Client: What is the target, and what are the starting sequences used for?

Consultant: The target is a putative bacterial adenylylsulfate kinase, possibly just one domain of it. Mutations go into a 72-residue minibinder, and each candidate is compared with the best design so far, the template. Every structure and effect on binding here comes from computation, with none measured by experiment.

Client: This is the target sequence: MKCNPHAQVIWITGLSGAGKSTLAGDLVDRLRSRGESVVMLDGDELREVFGATAASSQNHGREGRLALAMQYAHLCRMIAAQGHTVVIATISLFREVHAWNRAHLPGYFEVYLKVPLEELGRRDPKGIYRRFHAGELHNVAGLDLPVDEPQAADWLVEFDPLRSRHDLADDLLNKINTRNPA

This is the starting binder: DDDDDDDDDDIRYLEREAREAERRRRRGRATESDVIIRLAAVILRRNRELRGNASFQRAMRALLKEGRREAQ

In silico complex, binder last:
Amino acid sequence: MKCNPHAQVIWITGLSGAGKSTLAGDLVDRLRSRGESVVMLDGDELREVFGATAASSQNHGREGRLALAMQYAHLCRMIAAQGHTVVIATISLFREVHAWNRAHLPGYFEVYLKVPLEELGRRDPKGIYRRFHAGELHNVAGLDLPVDEPQAADWLVEFDPLRSRHDLADDLLNKINTRNPA
Amino acid sequence: DDDDDDDDDDIRYLEREAREAERRRRRGRATESDVIIRLAAVILRRNRELRGNASFQRAMRALLKEGRREAQ
Repeated sequence: MKCNPHAQVIWITGLSGAGKSTLAGDLVDRLRSRGESVVMLDGDELREVFGATAASSQNHGREGRLALAMQYAHLCRMIAAQGHTVVIATISLFREVHAWNRAHLPGYFEVYLKVPLEELGRRDPKGIYRRFHAGELHNVAGLDLPVDEPQAADWLVEFDPLRSRHDLADDLLNKINTRNPA
Repeated sequence: DDDDDDDDDDIRYLEREAREAERRRRRGRATESDVIIRLAAVILRRNRELRGNASFQRAMRALLKEGRREAQ
């Protein structure tokens, strides 16, 4: 009777521009440096694959994004079942998905990067928020597309402009390592 | 040494399949199997450090097998 101590899914969620991919990459680097077998997934890259089947821009609303997020969740489970730690950066802010993840994903650890919309608009690293307010872009999560804020995230990360990116990933690694008592 | 690059040969095979799947998609002939092939290629590209990792290769093969079963 052997448990795989590295079969786990670290789900990093938040609105566009919250720093999800940066944190995910930093965590992955640290885990790999310790010899862990880690698979990184990026929701934007996955969406390009899955969303390309809807080239007419159909299904970009809540229903379509929920279905997509469920596909990410099933993908995470399948990969973790092979003995990997999975680190995924994704918006996927749906209560149905978070509940399913908690019930079905091995070692599920949910990180919510909570950045106020005002700050995201100020950063606007991809021009998404500016284009939305100019009427050039629609179906933006947290603006004209409703989201479900995680209510039971294992780590809620409030925006702090003084916190270094390095410290955030180190804190996350520590929380992951100490959540599983013997 | 080409024998030591067997994993690279499998990766090149997957990448070729992904390109063909993308061409079918652009022509409006994509299948659900094509989506899984493209998905595996994206995951591989993001996780290149794992190309020679046997467990990762099993995960990619499992992904393709599960995708075929669900696509029926």

Where is the site?

Consultant: It spans the target's V38 to D42 strand and the neighboring helices. V39, F50, L75, M78 and I79 offer hydrophobic surface, D42 and E45 are acidic, R32 is basic, and Q82 and H84 lie around one helix end.

Client: The first candidate has E49P, S55R and L63F. Binder loop residue E49 forms a salt bridge with target R32. In the binder's third helix, S55 makes a backbone hydrogen bond to target H84, and L63 rests against target L75 and M78. Is predicted binding up, down or flat?

Consultant: Down, so the template stays. Binder F63 reaches target F50 and H74 as well, and R55 hydrogen-bonds to the target's Q82 backbone. But the salt bridge disappears and binder F56 leaves target V39 and H84. Those losses may outweigh the gains, though no single mutation can be blamed.

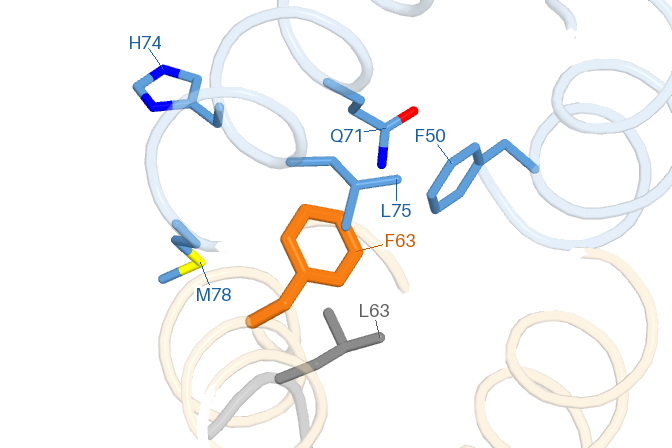
L63F is shown near target F50, H74, L75 and M78, with the old side chain gray, the new one orange and target residues blue. Only one of the repeated predictions is pictured each time, with dashes for its possible hydrogen bonds; the text follows the consensus of the predictions, so the two can differ.

Client: Binder A59, in the third helix, touches target Q82. What happens to predicted binding with A59L?

Consultant: It goes up, and this becomes the template. Leucine keeps the Q82 contact and extends to target I79. It probably covers hydrophobic surface that alanine is too short to reach, while still suiting a helix.

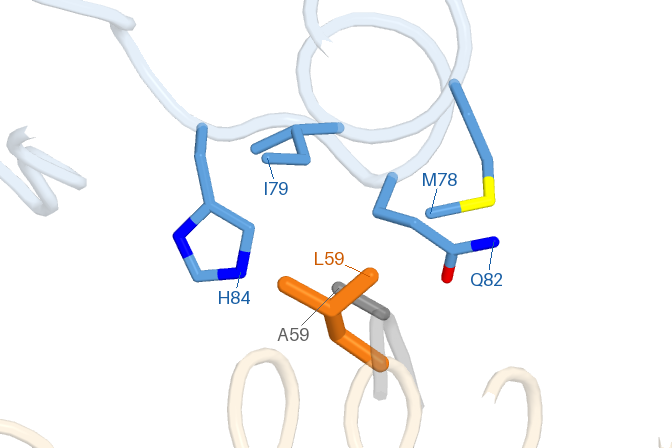
A59L is shown with target M78, I79, Q82 and H84.

Client: Binder A30 sits in a loop, with no lasting hold on the target. In your view, does A30P push predicted affinity up or down?

Consultant: Down, and the template is unchanged. Proline makes no lasting contact either, so the contacts leave this result unexplained.

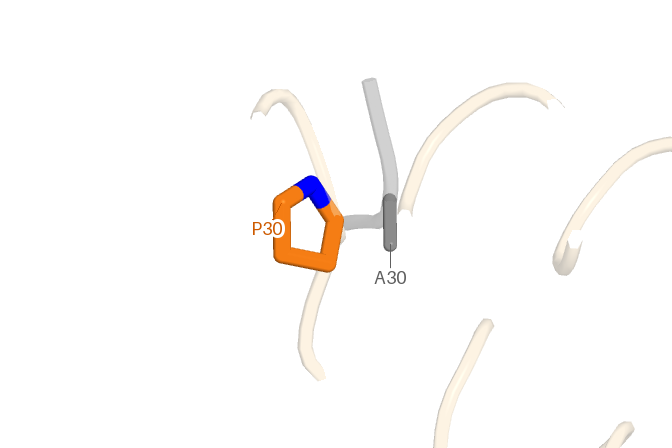
A30P is shown, with no target residue near enough to draw.

Client: Now A30P comes with V35T and E49P. Binder V35, in the second helix, grazes target V49, and binder E49 pairs with target R32. Would you tag the prediction better, worse or tie?

Consultant: Roughly a tie, so none is kept. Binder T35 brushes target V49, F50 and T53, P49 only skims target R32, and binder L63 loses target M78. The salt bridge seems dispensable in this combination.

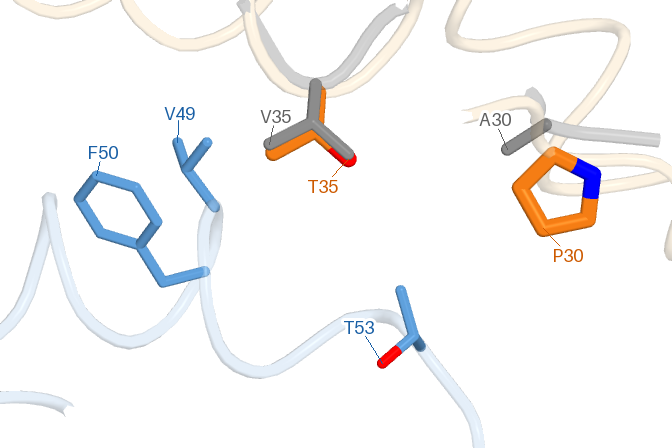
V35T and A30P are shown with target V49, F50 and T53.

Client: Another candidate joins A30P and V35T to S55R. In this template, binder S55 lightly touches target Q82 and H84. Up, down or flat for modelled binding?

Consultant: About flat, and the template stands. Binder T35 meets target T53. Binder R55 lies along target Q82, G83 and H84, hydrogen-bonding to the backbones of Q82 and G83. Arginine suits the exposed carbonyls at a helix end, yet these added contacts bring no clear net gain.

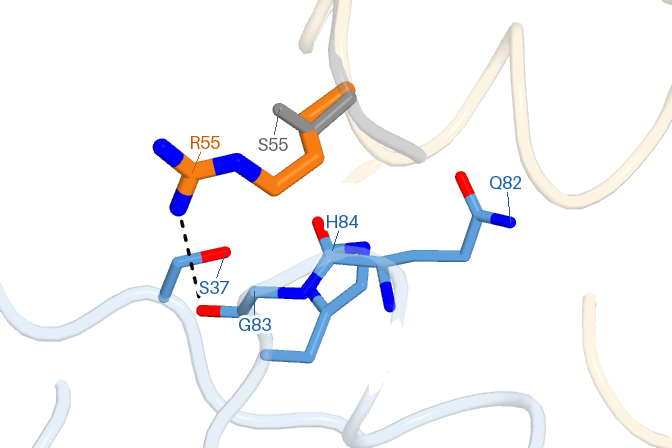
S55R is shown with target S37, Q82, G83 and H84.

Client: Binder R58, in the third helix, just brushes target Q82. What is expected of binding with R58P?

Consultant: It likely goes down, so arginine stays. The Q82 contact fades, while binder R25 picks up target A52. Proline cannot donate the backbone hydrogen bond a helix needs, so it may distort this part of the binder.

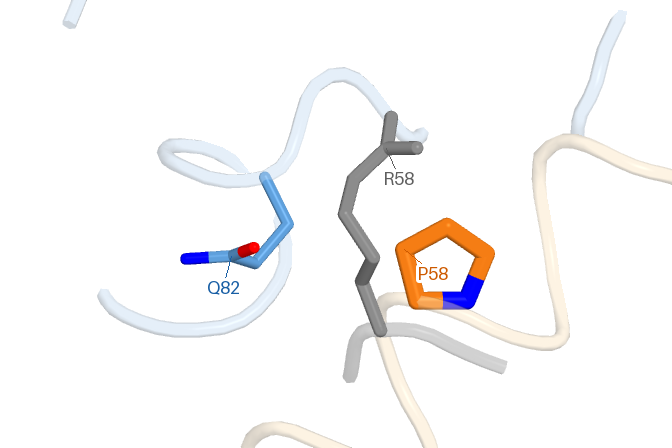
R58P is shown beside target Q82.

Client: Take L14I, V35T and S55R. Binder L14, in the first helix, has no persistent target contact; V35 grazes target V49, and S55 grazes target Q82 and H84. Which way do you expect affinity to move?

Consultant: Up in the prediction, and all three enter the template. Binder R55 lies against target Q82, G83 and H84, T35 skims target V49 and F50, and I14 stays off the interface. The earlier tie had A30P in place of L14I, so the gain could reflect adding isoleucine, omitting proline, or both. The contacts don't settle it.

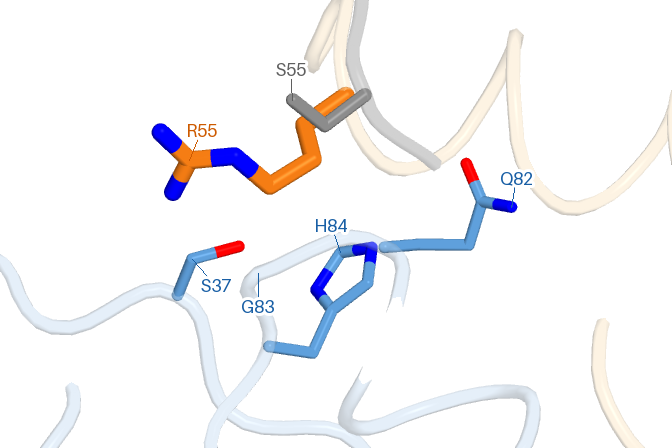
S55R appears among target S37, Q82, G83 and H84.

Client: What about R48A, R58P and A62T? Binder R48, in a loop, and R58 have no regular target partner here, while A62, in the third helix, lightly touches target M78 and Q82. Is the prediction better, worse or a tie?

Consultant: Worse, so the template holds. Binder T62 settles against target Q82, but R55 loses target Q82 and H84, and F56 loses H84 too. A disturbed third helix would fit, since proline and threonine both favor helices less than the residues they replace. Their shares can't be separated from that of R48A.

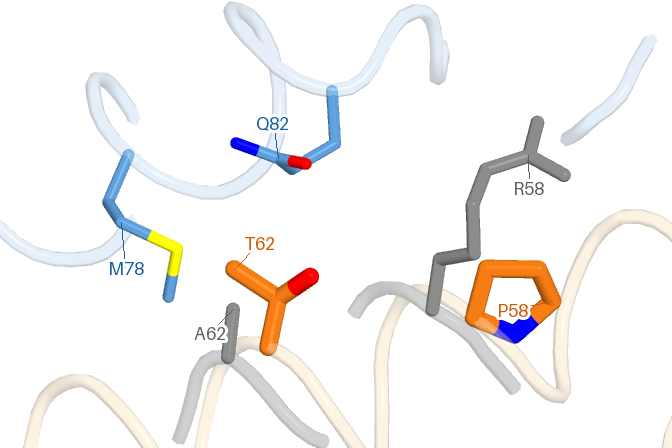
A62T and R58P are shown with target M78 and Q82.

Client: Consider L39V, R46N and F56Y. In the binder's second helix, L39 contacts target F50 and L75, and R46 lies against target M40 while forming salt bridges with D42 and E45. Binder F56 contacts target V39 and H84. Does computed binding go up, down or stay flat?

Consultant: Far down, and the candidate is dropped. The binder has no reliable predicted placement, so new contacts can't be read. Shortening a hydrophobic side chain, removing a charge and adding a hydroxyl near hydrophobic surface could each contribute.

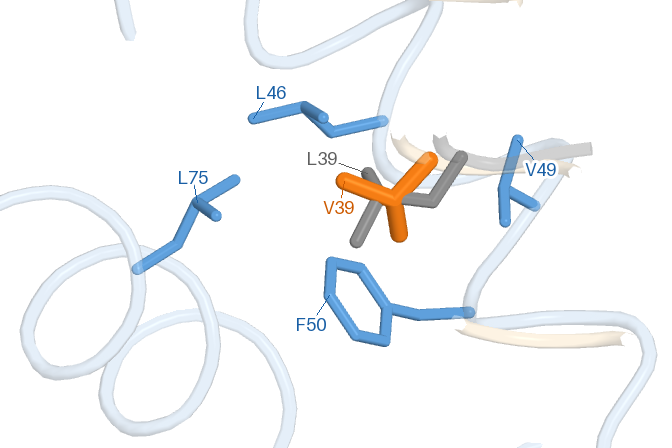
L39V is shown with target L46, V49, F50 and L75.

Client: What happens to predicted binding with R58P alone on this template, where binder R58 has no consistent target contact?

Consultant: It goes down, and arginine stays again. Binder P58 grazes target Q82, L59 gains target M78, and R55 gains a backbone hydrogen bond to target H84. However, R55 loses its packing against Q82 and H84, and binder F56 loses target V39. With no arginine contact to lose, backbone distortion is the likelier cause.

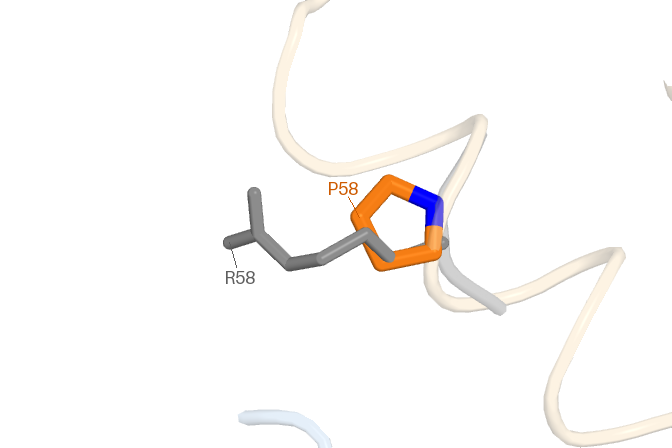
R58P is shown without any target residue in drawing range.

Client: Then there are R25A in the binder's first helix, A30P in the loop and G67A in the third helix. None of the old residues reliably touches the target. Do you think predicted affinity rises or falls?

Consultant: It rises, and the template takes all three. The new residues also stay off the target, though binder L59 gains target M78. Alanine in place of glycine may steady the third helix, but that mutation isn't isolated. A30P, unfavorable alone earlier, is evidently tolerated in this company.

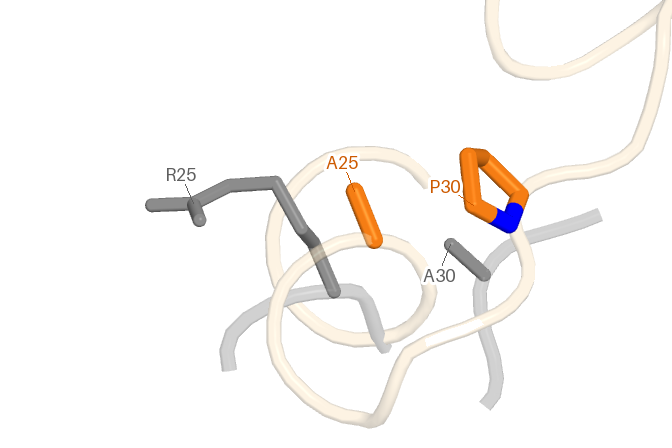
R25A and A30P are shown, with no target residue close enough to include.

Client: Binder V42, in the second helix, nestles against target E45 and V49. How would you tag the prediction for V42L: better, worse or tie?

Consultant: Much worse, so valine stays. Leucine contacts target E45 and L46 but gives up V49, and binder R38 loses its hydrogen bond to the target's E48 backbone. The spot probably fits a compact side chain, and the longer leucine may shift the helix.

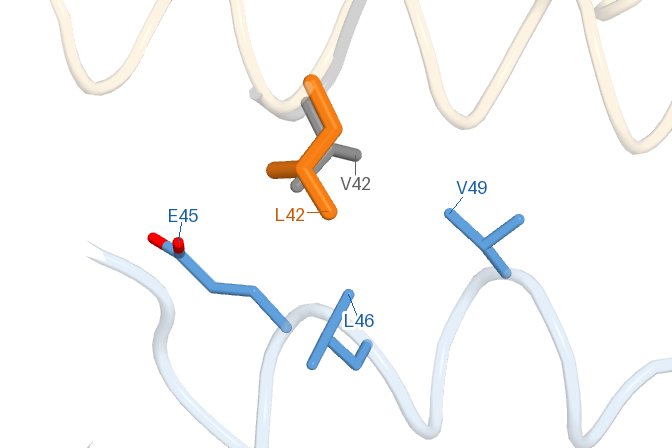
V42L is shown with target E45, L46 and V49.

Client: Try E22D, A25L and E49P. Binder E22 and A25, both in the first helix, make no lasting target contact, and E49 has its salt bridge to target R32. Is modelled binding up, down or flat?

Consultant: Essentially flat, leaving the template as it is. Binder L25 reaches target A52, D22 stays clear, and P49 merely brushes target R32. The new contact might offset the lost bridge. Binder R38 also loses its bond to target E48 here, so that loss alone probably doesn't explain V42L.

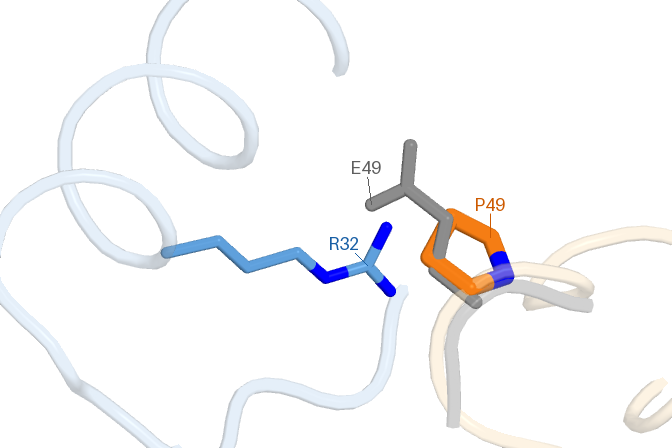
E49P is shown beside target R32.

Client: Binder R46 lies against target M40 and pairs with target D42 and E45. What happens to predicted binding with R46M?

Consultant: It drops sharply, and arginine is retained. Methionine touches target L41, D42 and E45 but cannot form salt bridges. Binder R45 picks up a bridge to target E45 without rescuing the result, while binder L50 loses target V39 and R55 loses target G83. This acidic patch seems to need a positive charge placed at binder position 46.

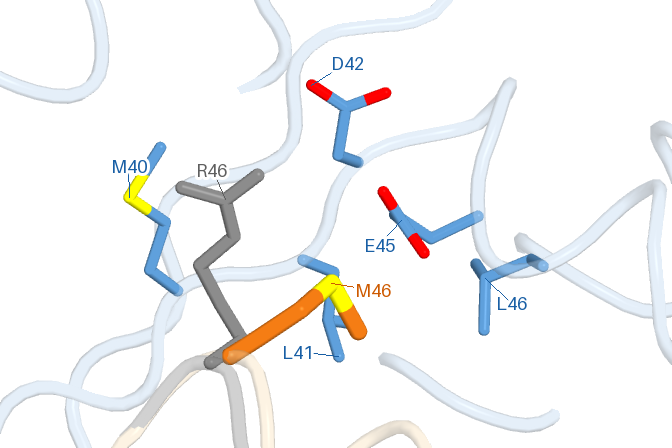
R46M is shown with target M40, L41, D42, E45 and L46.

Client: A further candidate has V42T, I43M and L50K. Binder V42 contacts target E45 and V49, its neighbor I43 contacts target L41 and L75, and loop residue L50 contacts target V39. Which way would you say computed affinity goes?

Consultant: Steeply down, so none is adopted. The prediction yields no trustworthy bound arrangement. Threonine and lysine bring polarity to hydrophobic contacts, and methionine changes the shape of another, but their individual costs are unknown.

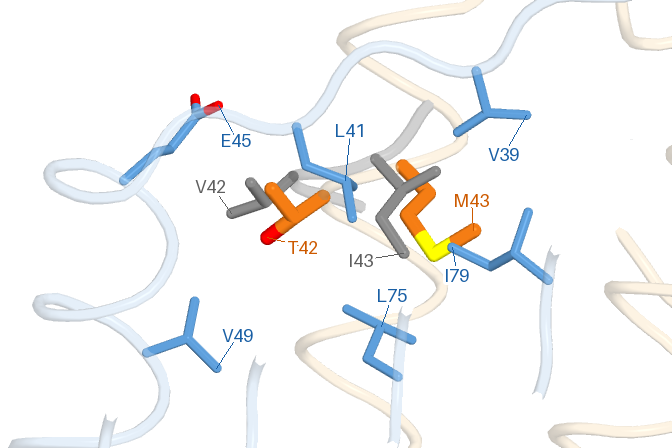
I43M and V42T are shown with target V39, L41, E45, V49, L75 and I79.

Client: Suppose the mutations are L39F, R46F and L63F. Binder L39 touches target F50 and L75, R46 pairs with target D42 and E45, and L63 touches target M78. Better, worse or tie for predicted binding?

Consultant: Far worse, and the template remains. The binder's position is too uncertain to assign contacts. Losing the charge at binder position 46 could be enough, judging by R46M, and the bulky rings may also crowd the interface.

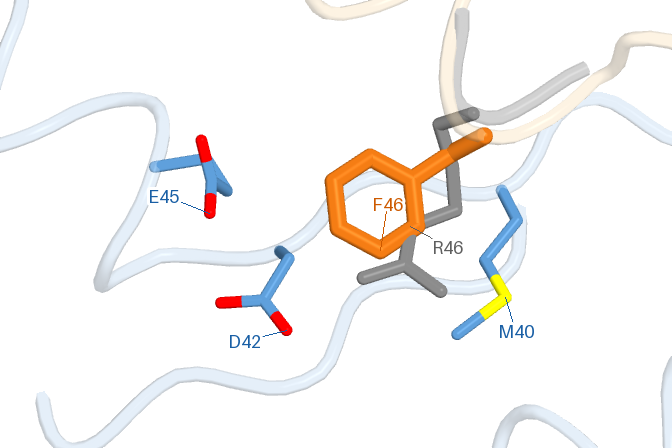
R46F is shown with target M40, D42 and E45.

Client: Now take V42N, R46Y and N47R. Binder V42 sits against target E45 and V49, and R46 bridges to target D42 and E45. Loop residue N47 touches target V39 and M40, hydrogen-bonding to target R32 and the M40 backbone. Is expected binding up, down or flat?

Consultant: Far down, with no dependable predicted complex, so the template stays. The candidate makes a hydrophobic contact polar, removes the charge facing the acids, and puts arginine near target R32, where it may be repelled. Any of these could matter.

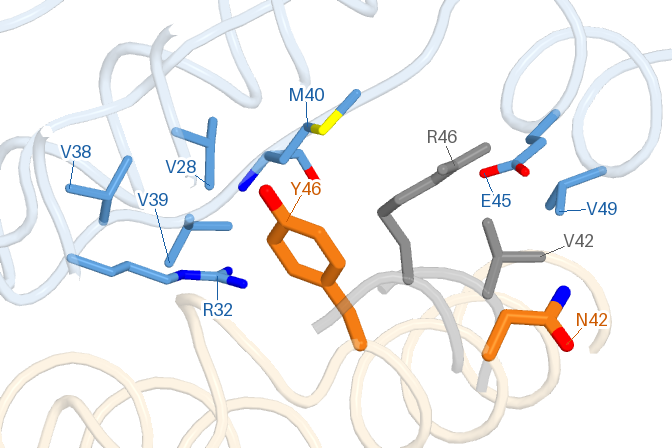
R46Y and V42N are overlaid on the earlier design's pose, with target residues including R32, M40, E45 and V49.

Client: Which design comes out best overall?

Consultant: The template carrying L14I, R25A, A30P, V35T, S55R, A59L and G67A. It is predicted to bind far better than the start, with a confidently modelled interface. Its sequence is: DDDDDDDDDDIRYIEREAREAERRARRGRPTESDTIIRLAAVILRRNRELRGNARFQRLMRALLKEARREAQ

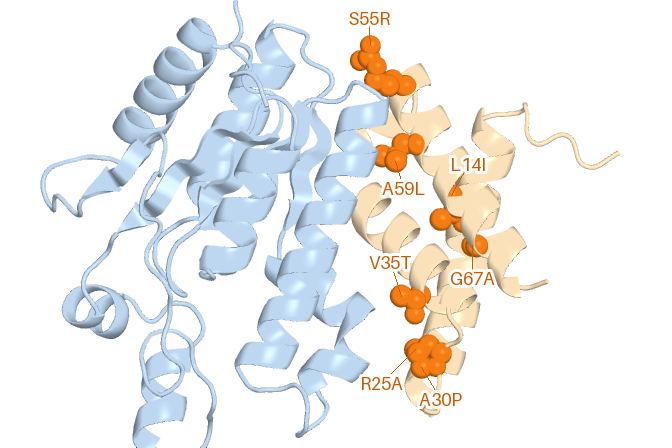
The whole final complex has the target in pale blue, the binder in pale orange and side chains that differ from the start as orange spheres.

Client: So what does this target want from a binder?

Consultant: The predictions favor arginine at binder position 46, facing target D42 and E45, compact valine at 42 against target V49, and leucine at 59 over target M78 and I79. Single mutations support those choices.

The best model also places hydrophobic binder residues L39, I43, L50, F56 and L63 over target V39, L41, F50, L75 and M78. Binder N47 hydrogen-bonds to target R32 and the M40 backbone, R38 to the target's E48 and V49 backbones, and R55 lies along target Q82 to H84. None of these is tested alone, and binder E49's salt bridge appears negotiable.

The predictions argue against removing the charge at binder position 46, enlarging 42 to leucine, putting proline into the third helix at 58, or changing several central contacts at once.